The target is acylphosphatase from Chlorobiales, and the binder is a nanobody, numbered sequentially along the chain shown.

Target sequence: MQQRFHVIAEGLVQGVGYRWFIAQAAKRFGLKGFVRNLSDGTVEMDIQGEADRFDAFFAEAKKGPFGAQVLKIRRLQKPATNEFTGFEIRRS

Starting nanobody, the first template: QVKLEESGGGLVQAGRSLRLSCAASEHSFRIVVMGWFRQAPGKERESVAVIIWSDGSTSYADSVKGRFTISRDNAKKTLYLQMNSLKPEDTAVYYCAAIALRDPYDTSWGQGTQVTVSS

Here is the predicted structure of the unmutated complex.
Amino acid sequence: MQQRFHVIAEGLVQGVGYRWFIAQAAKRFGLKGFVRNLSDGTVEMDIQGEADRFDAFFAEAKKGPFGAQVLKIRRLQKPATNEFTGFEIRRS
Amino acid sequence: QVKLEESGGGLVQAGRSLRLSCAASEHSFRIVVMGWFRQAPGKERESVAVIIWSDGSTSYADSVKGRFTISRDNAKKTLYLQMNSLKPEDTAVYYCAAIALRDPYDTSWGQGTQVTVSS
Repeated sequence: MQQRFHVIAEGLVQGVGYRWFIAQAAKRFGLKGFVRNLSDGTVEMDIQGEADRFDAFFAEAKKGPFGAQVLKIRRLQKPATNEFTGFEIRRS
Repeated sequence: QVKLEESGGGLVQAGRSLRLSCAASEHSFRIVVMGWFRQAPGKERESVAVIIWSDGSTSYADSVKGRFTISRDNAKKTLYLQMNSLKPEDTAVYYCAAIALRDPYDTSWGQGTQVTVSS
């Protein structure tokens, strides 16, 4: 079953390789969508994939790469889309 | 924690309309995403519509596209769901949810409001 989440990561998450880390994790779990930095210092994701992959994905997203300090991963399920063809790092 | 309170539910005849409201309190937290969810008896809760607070972009479940409209009033920190052309299968408890920065909780949920659509 497909699930889609809007996700906000708070903490020391910009300038530490976090978007690349997220993109690599998303590819390993077969998730589609995007990740980007927001001007408020957070990292935003819009991600979709098989429901049973998300627990592991969010555990990795909470851990983050060396140098990151992920204080919160906030998520809200949203209706699925057909717009995603892969996973990308977006520039705002 | 952001506190959310839904209103506007009730019993309505099929084909008619309802408007749900969700008032957010504890305004020191910055809301970034809000949405409406519903749970019918014996079914899992599903996402109905979501709005991104900053740019107003929206997403809708296929089952409600063209009939339901999510909107917001940023000044009042209030979320709305206009539900037109209601069908018996829209019968559910409707919940409001939000993500807000600096909130101790990852996601905040309202208590729900019952919508019952009779044929």

Everything below, structures and outcomes alike, was computed; the changes in binding are predictions, not measurements.

## Trial 1: I52L/I99Q

The first trial paired two mutations. In the template, I52 in CDR2 packed against the target's H6, while I99 in CDR3 lay against R74, R75 and L76. The double mutant was predicted to be strongly deleterious, so the template stayed. The model could no longer place the binder with confidence, leaving no new contacts to read. Glutamine probably suits I99's place poorly, since it puts a polar amide where a greasy side chain had packed. I52L kept the hydrophobic character, and its share of the loss is unclear.

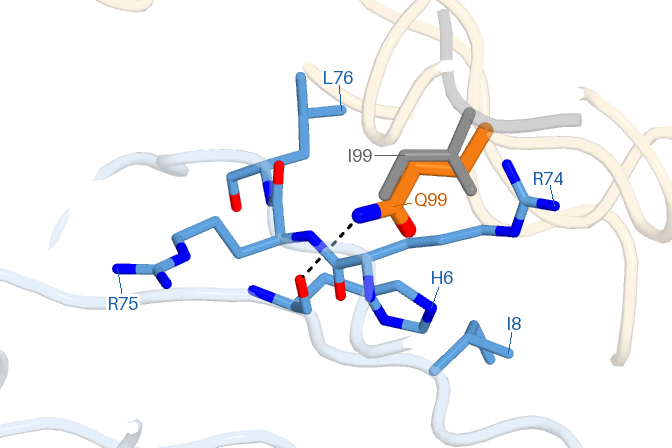
Close-up of I99Q, with the old side chain in gray, the new one in orange and target residues H6, I8, R74, R75 and L76 in blue. Here and below, any dashes link polar atoms that lie close in one sampled model; the description keeps to bonds found in a majority of the models.

## Trial 2: R102P/Y105L

Both mutations fell in CDR3. R102 came only marginally near the target's E10 and R74; Y105 offered a backbone hydrogen bond to R74. The pair ranked worse than the template, which was kept. L105 preserved the backbone bond, but P102 had no lasting contact, and neighboring A100 lost its own backbone bond to R74. L101 also moved, giving up T42 and packing on R74. One plausible factor is the loss of arginine's positive charge near the acidic E10, though Y105L cannot be excluded.

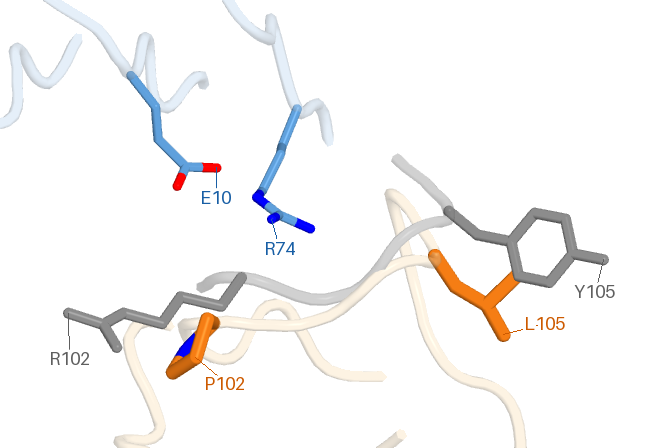
Close-up of Y105L and R102P, with target residues E10 and R74.

## Trial 3: G35D/I52H

G35, in CDR1, sat at the margin of the target's L76. I52 was again the CDR2 residue packed on H6. With aspartate and histidine in their places, the modelled interaction became much weaker, and the template did not change. No trustworthy pose emerged. A likely reason is that both mutations brought polar groups, one of them charged, to places beside nonpolar contacts; which did more harm cannot be told.

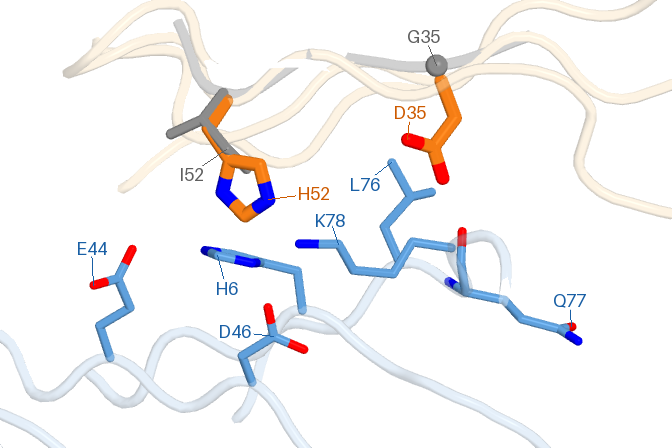
Close-up of I52H and G35D, the variant laid onto the earlier design's pose, with target residues H6, E44, D46, L76, Q77 and K78.

## Trial 4: V50A/D106S

V50 in CDR2 packed on the target's K78 and P79. D106 in CDR3 formed a salt bridge with K72. Their replacement by alanine and serine was expected to reduce affinity severely, and the template was retained. Once more the binding pose was lost. Serine carries no charge, so it cannot pair with K72 as aspartate did, and alanine offers less surface than valine. Either change could have contributed.

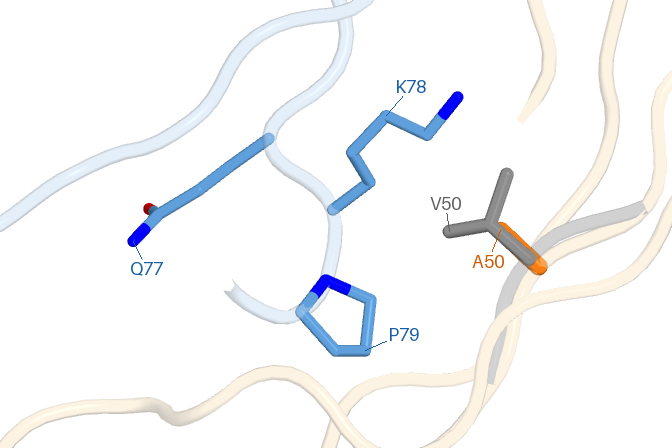
Close-up of V50A, the variant laid onto the earlier design's pose, with target residues Q77, K78 and P79.

## Trial 5: A97F/L101N

A97, at the start of CDR3, made only slight contact with L76. Further along the loop, L101 packed on E10 and T42. The double mutant ranked far worse, and the template carried on unchanged. With no dependable pose, the contacts cannot assign blame. Asparagine swaps a hydrophobic side chain for a polar one, and phenylalanine is far bulkier than alanine, so both are suspects.

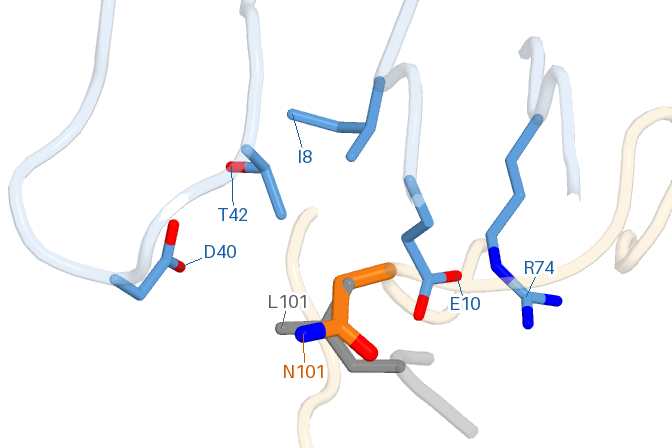
Close-up of L101N, the variant laid onto the earlier design's pose, with target residues I8, E10, D40, T42 and R74.

## Trial 6: I99L/D106E

These two CDR3 mutations were conservative on paper: one hydrophobic residue for another, one acid for another. I99 packed on R74, R75 and L76, and D106 held its salt bridge to K72. The prediction was nonetheless strongly deleterious, and the template stood. L99 kept all three contacts, whereas E106 merely packed on K72, its salt bridge gone. Glutamate's longer side chain may not fit the pairing that aspartate made, which would make D106E the likelier culprit.

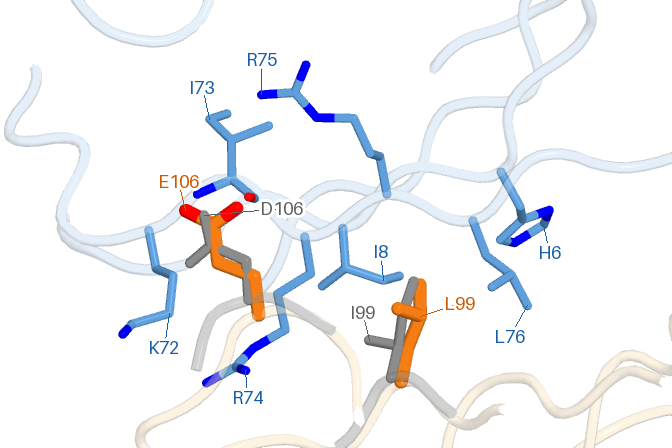
Close-up of I99L and D106E, with target residues H6, I8, K72, I73, R74, R75 and L76.

## Trial 7: I52M/S59G

Both positions lie in CDR2: I52 packed on H6, S59 on P79. The modelled interaction got much weaker with methionine and glycine there, so the template was unchanged. The model did not settle on a reliable pose. Glycine has no side chain with which to cover P79, which may matter; methionine is still hydrophobic, so polarity does not explain any part it played.

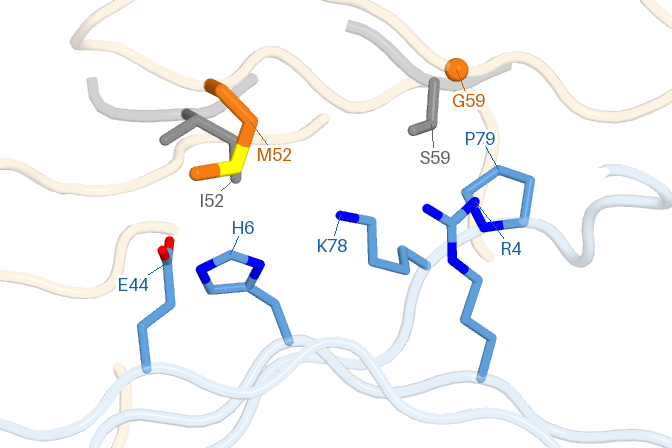
Close-up of I52M and S59G, with target residues R4, H6, E44, K78 and P79.

## Trial 8: D106S/T107V

Here two adjacent CDR3 residues changed. D106 paired with K72 through its charge, and T107 used its side chain to hydrogen-bond the backbone of R75. The variant was predicted to be strongly deleterious, leaving the template in place. The confident pose disappeared. Chemically, both polar interactions were removed at once: serine lacks the charge, and valine lacks threonine's hydroxyl.

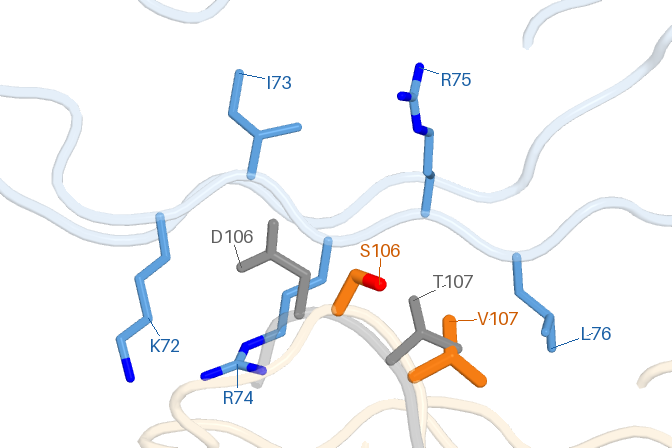
Close-up of T107V and D106S, with target residues K72, I73, R74, R75 and L76.

## Trial 9: A100L/T107I

A100 gave a backbone hydrogen bond to R74, and T107 the side-chain bond to the backbone of R75. Changed to leucine and isoleucine, the design ranked far worse and was not adopted. I107 now packed on L76, but it cannot make threonine's hydrogen bond, and L100 hardly met R74. R30 also lost its contacts with D40, and L101 its packing on E10. The added hydrophobic surface apparently did not repay the lost polar contacts.

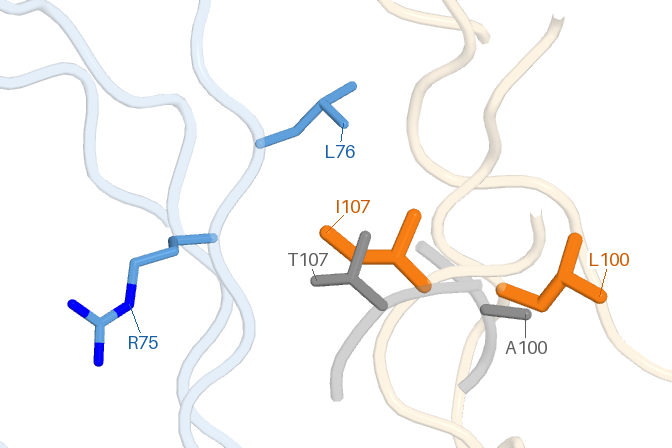
Close-up of T107I and A100L, with target residues R75 and L76.

## Trial 10: R30K/A100P

R30 in CDR1 both packed on D40 and formed a salt bridge with it; A100 supplied its backbone bond to R74. The lysine and proline pair was expected to reduce affinity greatly, and the template remained. K30 was left with only a trace of contact to D40, despite keeping the positive charge, and P100 with little more to R74. Proline lacks the backbone N–H of other residues, which may have disturbed the loop's hydrogen bonding.

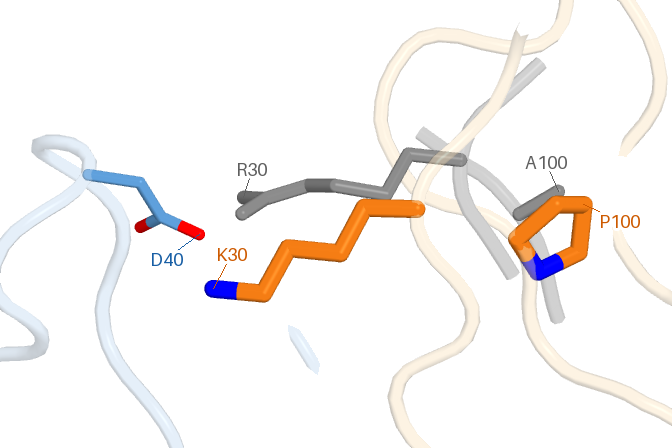
Close-up of R30K and A100P, with target residue D40.

## Trial 11: L101N/D106L

L101 packed on E10 and T42, and D106 bridged to K72. This trial made the hydrophobic residue polar and the charged one hydrophobic. It ranked far worse, so the template held. No convincing pose survived. Leucine cannot replace aspartate's charge opposite K72, and asparagine gives up leucine's nonpolar surface; the two effects cannot be separated.

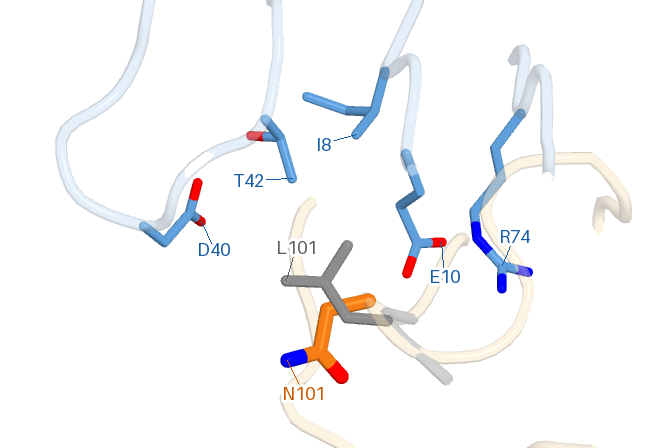
Close-up of L101N, the variant laid onto the earlier design's pose, with target residues I8, E10, D40, T42 and R74.

## Trial 12: M34W/Y105S

M34 in CDR1 grazed L76, while Y105 in CDR3 contributed its backbone bond to R74. Tryptophan and serine together were predicted to be beneficial, and this variant became the new template. W34 still only grazed L76, and S105 kept the backbone bond, which does not depend on the tyrosine side chain. Elsewhere, D55 gained a salt bridge with R36, while R30 stopped packing on D40 but kept its salt bridge. The new charge pair may explain the gain, but neither mutation can claim it alone.

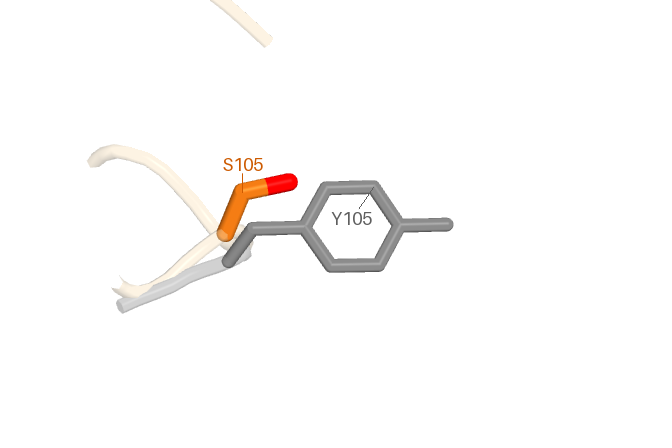
Close-up of Y105S, where no target residue is close enough to be drawn.

## Trial 13: I99L/S105P

In the new template, I99 packed on R74 and R75, and S105 held the backbone bond to R74. With leucine and proline, the modelled interaction weakened sharply, and the template was kept. The binder shifted on the target: L99 moved to G41, and P105 to Q14, S39 and G41. Contacts from I52 to H6, D55 to R36 and A100 to R74 all vanished. Proline's rigid ring may have reshaped the loop, though I99L changed alongside it.

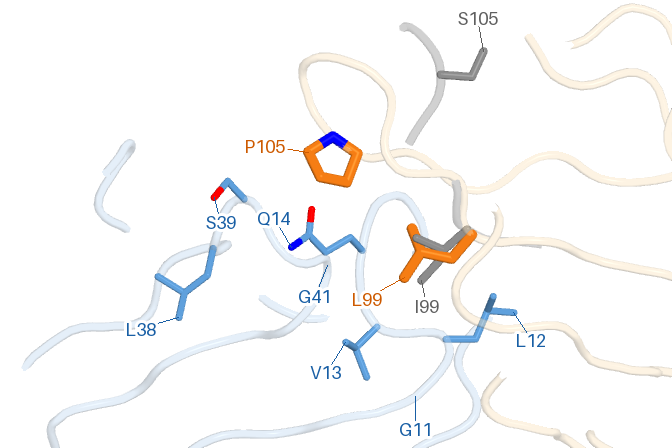
Close-up of I99L and S105P, the old binder laid onto the new pose, with target residues G11, L12, V13, Q14, L38, S39 and G41.

## Trial 14: V33A/S59P

V33 in CDR1 packed on H6 and L76, and S59 in CDR2 on P79. The alanine and proline variant ranked better and replaced the template. A33 now only skimmed H6 and L76, but P59 packed on both K78 and P79, even as V50 let go of P79. Proline's nonpolar ring probably makes a better partner for this patch than serine, though the pairing leaves some doubt.

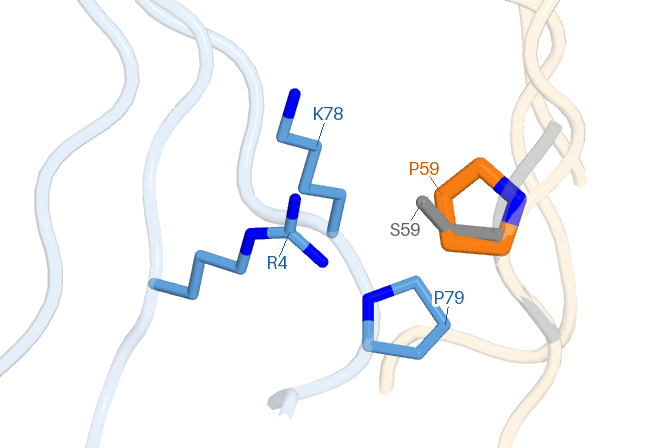
Close-up of S59P, with target residues R4, K78 and P79.

## Trial 15: P59S/D106S

One mutation returned P59, packed on K78 and P79, to serine; the other again removed D106, the partner of K72. The result was predicted to be strongly deleterious, and the template was unchanged. The pose could not be modelled with confidence. Since serine at 59 had been present in earlier templates with confident poses, the lost charge at 106 is the stronger suspect.

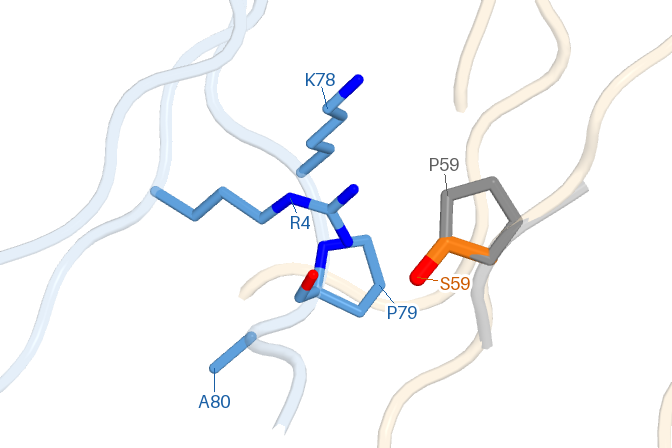
Close-up of P59S, the variant laid onto the earlier design's pose, with target residues R4, K78, P79 and A80.

## Trial 16: S54K/P104F

S54 in CDR2 hydrogen-bonded to R36 and E44 and packed on L38; P104 in CDR3 gave a backbone bond to K72. Lysine and phenylalanine were expected to reduce affinity sharply, and the template stayed. F104 kept its backbone bond, and V32 and S47 gained packing on I8 and Q77. K54, however, retained only L38, and D55 lost its salt bridge with R36. Placing lysine's positive charge near R36 likely caused repulsion.

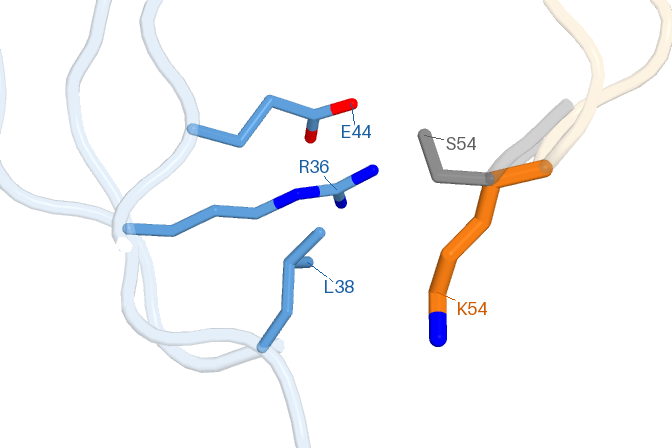
Close-up of S54K, with target residues R36, L38 and E44.

## The final design

The template left standing is the best overall. It differs from the start by V33A/M34W/S59P/Y105S, and its predicted binding is far stronger.

Final nanobody: QVKLEESGGGLVQAGRSLRLSCAASEHSFRIVAWGWFRQAPGKERESVAVIIWSDGSTPYADSVKGRFTISRDNAKKTLYLQMNSLKPEDTAVYYCAAIALRDPSDTSWGQGTQVTVSS

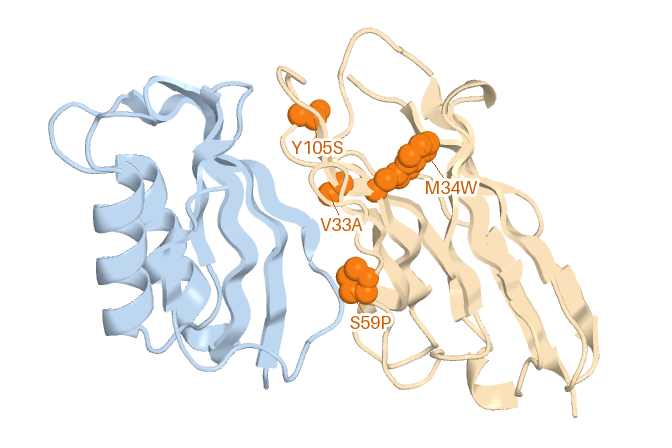
The whole final complex, with the target in pale blue, the binder in pale orange and the side chains that differ from the start as orange spheres.

## What this target wants from a binder

The predictions favor a binder that answers the target's basic residues with well-placed acids. Aspartate at 106, facing K72, is the clearest case: serine, glutamate and leucine all accompanied large losses, though always beside a second mutation. D55 facing R36 appeared with one gain and vanished in two losses. The acidic D40 favors arginine at 30; lysine did poorly in its single, paired trial.

Threonine at 107 should keep its hydroxyl for the backbone of R75, as neither valine nor isoleucine served. Small, polar S54 suits R36 and E44, where added positive charge is best avoided.

Hydrophobic side chains are favored at 52, 99 and 101, against H6, the R74–L76 stretch and E10. Isoleucine is the safest choice at 52 and 99, since even similar residues came with losses, but no trial isolated them. At 59, proline looks better than serine against K78 and P79.

Finally, the CDR3 backbone bonds to R74 and K72 deserve protection. Serine at 105 is compatible with them, while proline at 100 or 105 is a risk. A bond made by the backbone can survive a change of side chain, yet its survival alone does not predict a better binder.